Biochemist: The target is nicotinamidase, with this sequence: MKVASLHVDPQQGFSELCPTELPVEGALSIVDGLLEMSKRSDYVCVSKDAHPARPVWQNQDLSLCGQLISQSGRAAAEGQKGKECNADRYWPLHCVVGTSGGSLLPGLPSLTSYDFVVWKGIEPDLHPYGACYHDLQGRLSTGLIEWLKSKNIDLVLVGGLATDYCVLQTVLQLQRAGLQVVLCKFACKGIAPETTRDALKQMAAAGCEIVDSSSELDEQIQWRRQ

The starting minibinder is: MAEDYSPEEREELAREIVERYRDVILEKIEEFEKIKLGPGSSFSFYVDGYYFIVFLYEDGKIKILIISPEIGLISLSLKLKRRRR

Structural biologist: All the structures and binding effects we discuss are computed predictions, not measurements.

Biochemist: The first step is P7I+R22W+S41D+I71N. Of these binder residues, only S41 reaches the target, grazing L140 and S141. Does this make a better or a worse binder?

Structural biologist: A much worse one, by prediction. Binder D41 hydrogen-bonds to the target's S141 backbone, while binder Y51 loses its bond to the target's T112 backbone. These small changes don't explain so large a drop.

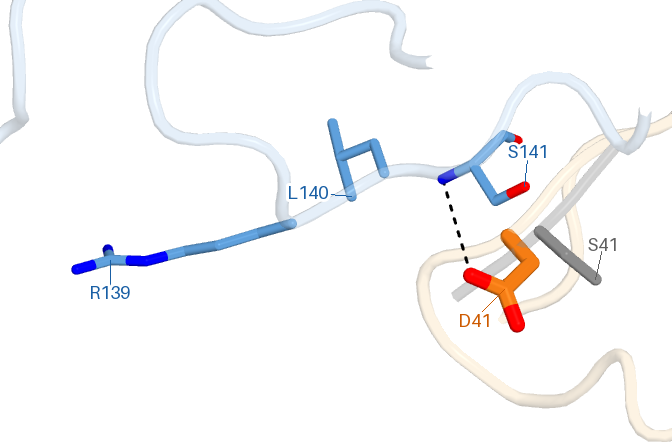
Binder mutation S41D, with the old side chain gray, the new one orange, and target residues R139, L140 and S141 blue. These views use one predicted model apiece and draw its polar contacts as dashes; the text counts only contacts that most of the models share.

Biochemist: Binder S42 hydrogen-bonds with target H134, S141 and G143, and binder S44 with the target's V117 backbone. In which direction does S42Q+S44I push binding?

Structural biologist: Sharply downward in the model. The binder shifts, both new side chains lie against target W119, and binder G40 loses its backbone bond to target S141. Small serines probably let this first strand sit close.

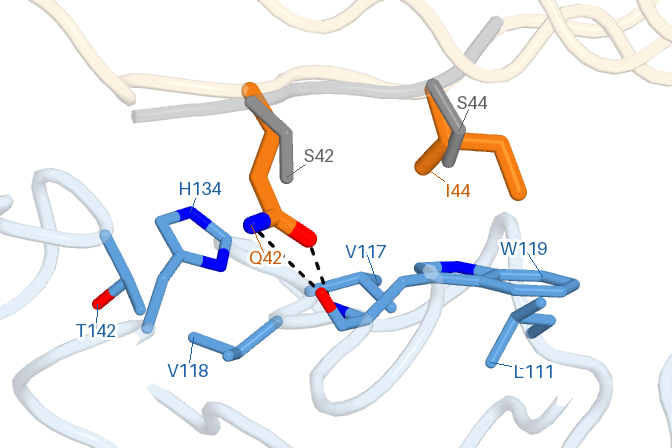
S42Q+S44I near target V117, W119 and H134, with the old binder laid onto the new pose.

Biochemist: I35F+S42Y+Y46T+L65W replaces S42 again, along with residues touching target S150, T112 and I122. Would you keep it or drop it?

Structural biologist: Drop it; predicted binding suffers badly, and no reliable binding arrangement emerges. Tyrosine may crowd binder position 42, but any of the four could be responsible.

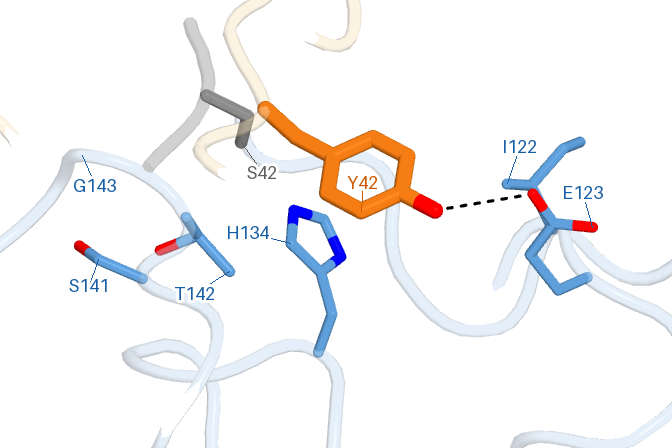
S42Y with target H134, S141 and G143.

Biochemist: On the binder's second strand, Y51 rests against target L111 and W119 and hydrogen-bonds to the T112 backbone. Is Y51L better or worse?

Structural biologist: Far worse, with no dependable placement predicted. Leucine is hydrophobic too, so I suspect this patch needs the reach and flat face of a ring.

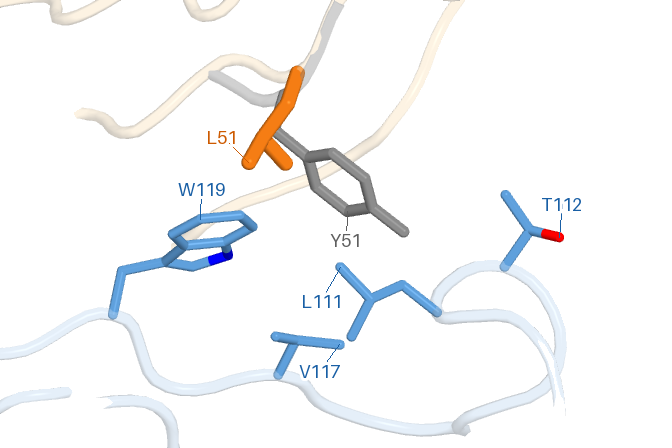
Y51L with target L111, T112 and W119.

Biochemist: Y51F+F55M changes that tyrosine and binder F55, which contacts target H134 and L140. Which way does binding move?

Structural biologist: Nowhere much, as modelled. Binder F51 covers target L111, T112 and W119, while binder M55 retains only H134. Set beside Y51L, this suggests that the ring matters more than the hydroxyl. The starting design remains the parent.

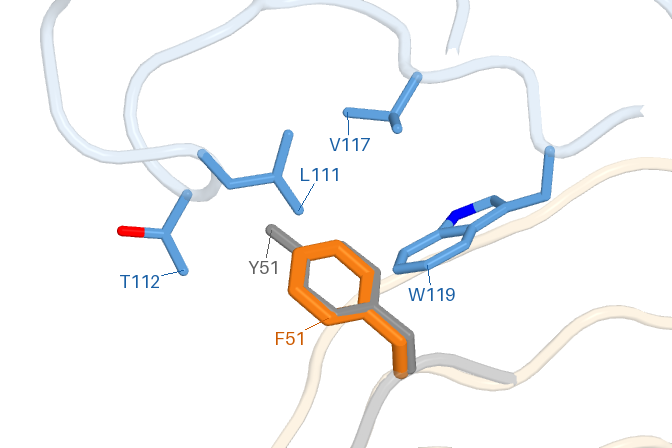
Y51F with target L111, T112 and W119.

Biochemist: Binder I53 touches target W119 and I122, and binder L65 also meets I122. Keep or drop I53E+L65M?

Structural biologist: Drop it; computed binding falls steeply, leaving no convincing complex. Burying glutamate's charge against hydrophobic residues is the likely cost, though the mutations aren't separated.

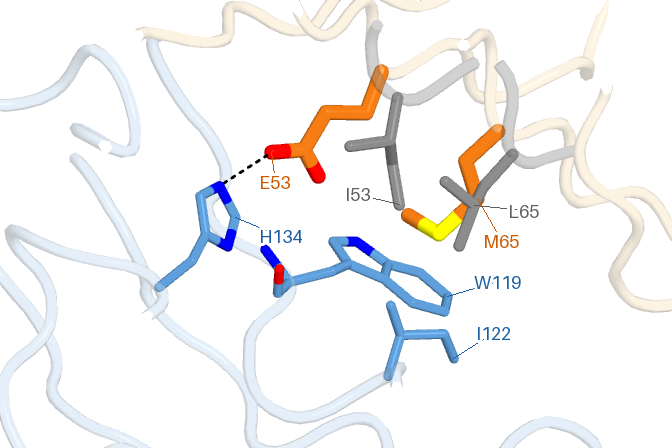
I53E+L65M with target W119, I122 and H134.

Biochemist: F32, in the binder's helix, leans on target F116. Could you assess whether F32W makes a better or a worse binder?

Structural biologist: A better one, the prediction says, and it becomes the parent. W32 reaches target G143 and E146, while binder L37 gives up G143. The larger ring plausibly covers more surface where the target's loop meets a helix.

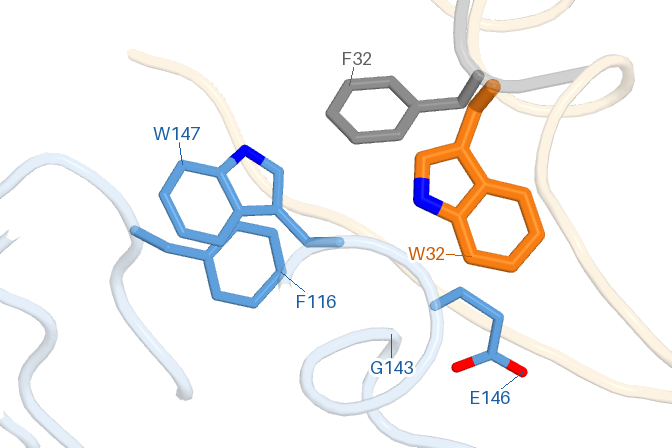
F32W with target F116, G143, E146 and W147.

Biochemist: Binder L65 touches target I122, while binder G72 has no lasting contact. Where does L65F+G72W push binding?

Structural biologist: Upward in the model, so both carry forward. Binder F65 spans target I122 and E123. Binder W72 lies against target V97 and G98, bonding to the V97 backbone, and binder S44 gains a hydrogen bond to target W119. Either ring could help by extending the interface.

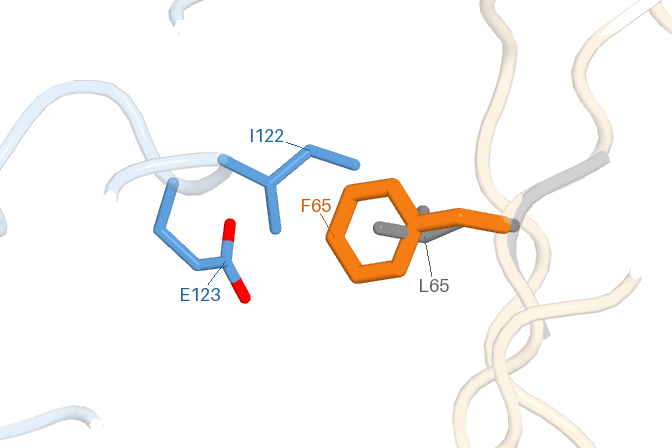
L65F with target I122 and E123.

Biochemist: Next is Y46W+L56K+K63D+F65M. In the parent, Y46 touches target T112, L56 brushes target L140, K63 forms a salt bridge with target E123, and F65 sits as you describe. Would you keep it?

Structural biologist: No; expected binding is far poorer, and the binder's placement is uncertain. Aspartate may repel target E123, and the ring at binder position 65 is gone, but I can't apportion the blame.

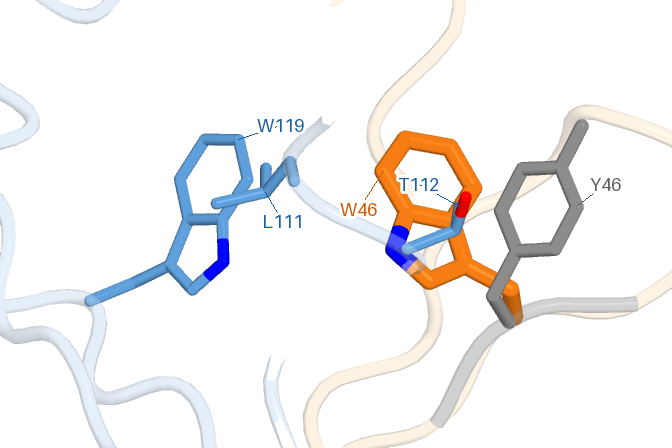
Y46W with target L111, T112 and W119.

Biochemist: Does Y46F alone, at that contact with target T112, make the binder better or worse?

Structural biologist: Neither; it is predicted to be comparable, and the parent stays. F46 still touches T112, so the hydroxyl seems dispensable. Elsewhere, binder Y51 gains a bond to the target's L111 backbone, and binder W72 lets go of target V97.

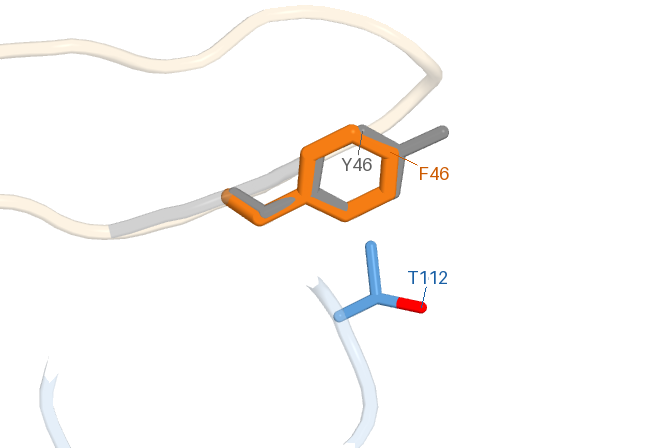
Y46F with target T112.

Biochemist: Binder K36 skims target E146, and binder S42 bonds to target H134, S141 and T142. Binder I53 and F55 together cover target W119, I122, H134 and L140. In which direction does K36R+S42R+I53M+F55W take binding?

Structural biologist: Far downward, with no trustworthy pose computed. Arginine and tryptophan may overfill the space around target H134, although neither is tried alone.

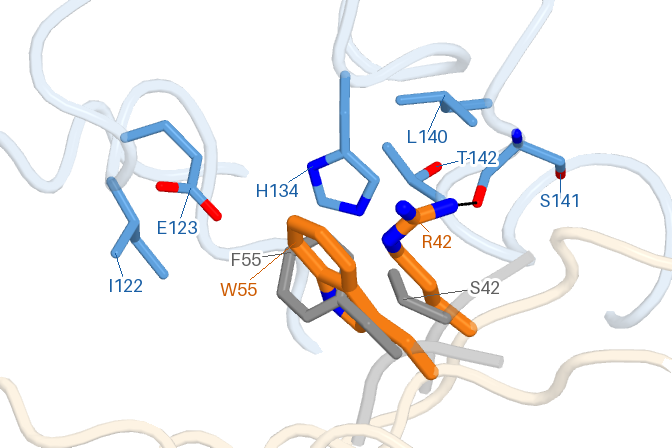
S42R+F55W with target I122, H134, L140 and S141.

Biochemist: Binder W32 now contacts target F116, G143, E146 and W147, and binder L37 touches E146. Binder V47 and I71 have no steady partners. Keep or drop W32F+L37V+V47H+I71G?

Structural biologist: Keep it; predicted binding improves, making this the parent. Binder F32 rests on target F116, binder V37 meets target E146 and W147, and binder G71 grazes target V97 and G98. Since tryptophan helps earlier, the other mutations may outweigh its removal, but none can be credited individually.

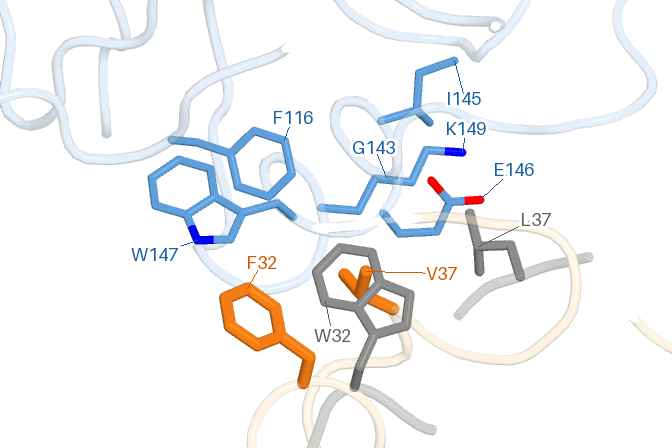
W32F+L37V with target F116, E146 and W147.

Biochemist: Binder F65 still spans target I122 and E123. Is the reversion F65L better or worse?

Structural biologist: Worse, by prediction, so phenylalanine stays. Leucine holds only I122, and binder F55 and L73 both lose contact with that target residue, though binder I53 gains it. This isolates a benefit of the ring, which probably also supports its neighbours' packing.

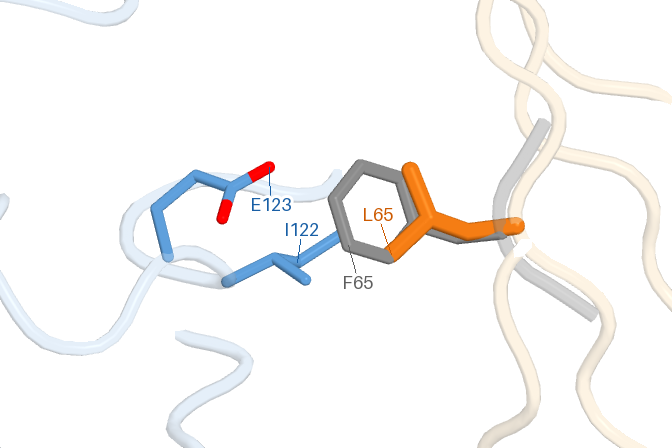
F65L with target I122 and E123.

Biochemist: Binder D4 has no steady contact, while binder Y46, Y57 and G71 respectively touch target T112, L140 and, faintly, V97 and G98. Which way does D4N+Y46F+Y57L+G71I push binding?

Structural biologist: Downward in the model, so the parent stands. Binder F46 keeps its contact, but L57 and I71 make no lasting ones, and V37 loses target W147. Y46F is neutral in an earlier parent, so I suspect the lost ring at 57 or the added bulk at 71.

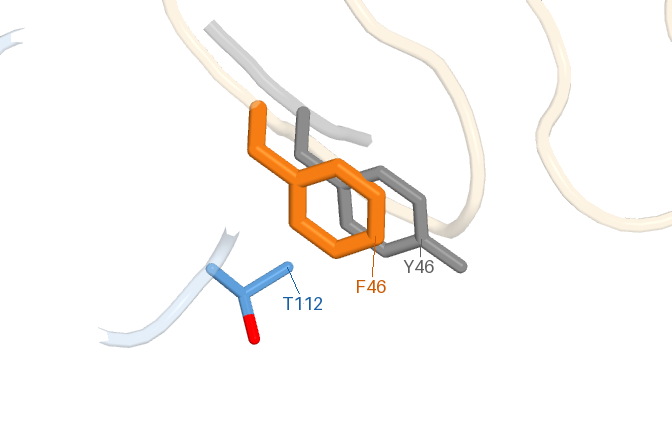
Y46F beside target T112.

Biochemist: S42Q+I53M+F55I+L56E changes the serine bonded to target H134, the pair covering target W119, I122, H134 and L140, and a leucine now without steady contact. Would you keep it or drop it?

Structural biologist: Drop it; computed binding suffers greatly. Binder Q42 still bonds to target H134, and binder M53 touches target W119 and I122, but binder I55 retains only H134. Crowding at 42, thinner packing at 55 or the new charge could each contribute.

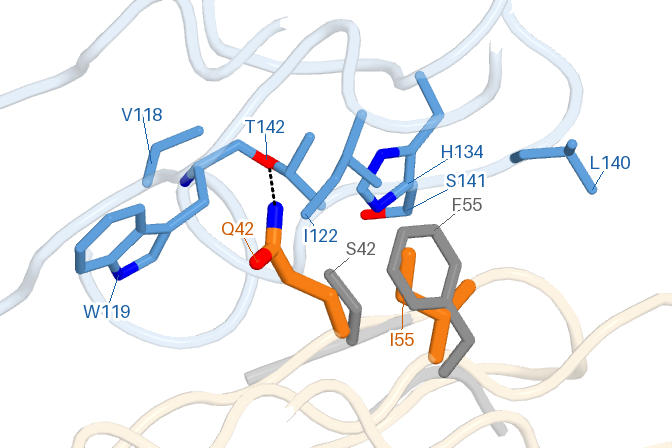
S42Q+F55I with target I122, H134, L140 and T142.

Biochemist: Which design comes out best overall?

Structural biologist: The one carrying L37V+V47H+L65F+I71G+G72W, which is predicted to bind far better than the start, with a confidently modelled interface. Its sequence is: MAEDYSPEEREELAREIVERYRDVILEKIEEFEKIKVGPGSSFSFYHDGYYFIVFLYEDGKIKIFIISPEGWLISLSLKLKRRRR

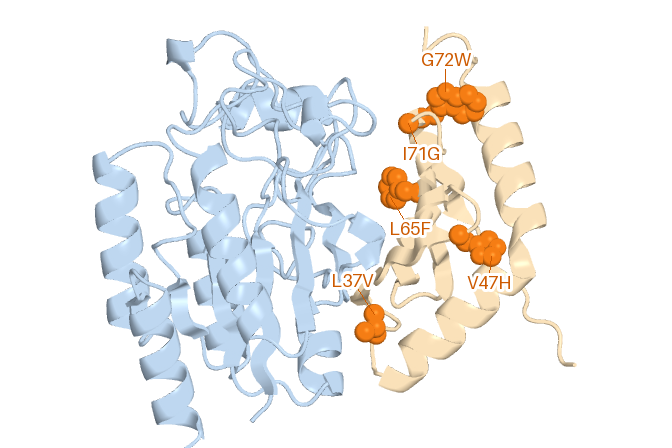
The final complex, with the target pale blue, the binder pale orange, and side chains that differ from the start as orange spheres.

Biochemist: So what does this target want from a binder?

Structural biologist: The predictions favor a closely fitted first strand, with binder G40 and S42 pairing with the target's S141 backbone. Small polar side chains seem to suit it: S42 bonds to target H134, and S44 to target V117 and W119.

Beside that, they favor hydrophobic cover for target L111, W119 and I122. On the binder, that means aromatic rings at 51 and 65 and nonpolar residues at 53, 55, 67 and 73. Around the edge, binder K63 pairs with target E123, binder Y57 meets target L140, and binder F32 and V37 cover target F116, E146 and W147. Binder position 46 accepts tyrosine or phenylalanine.

The clearest thing they disfavor is leucine in place of the ring at binder position 51 or 65. Larger residues at 42 and acids at 53 or 63 also look risky, though those only ever appear alongside other mutations.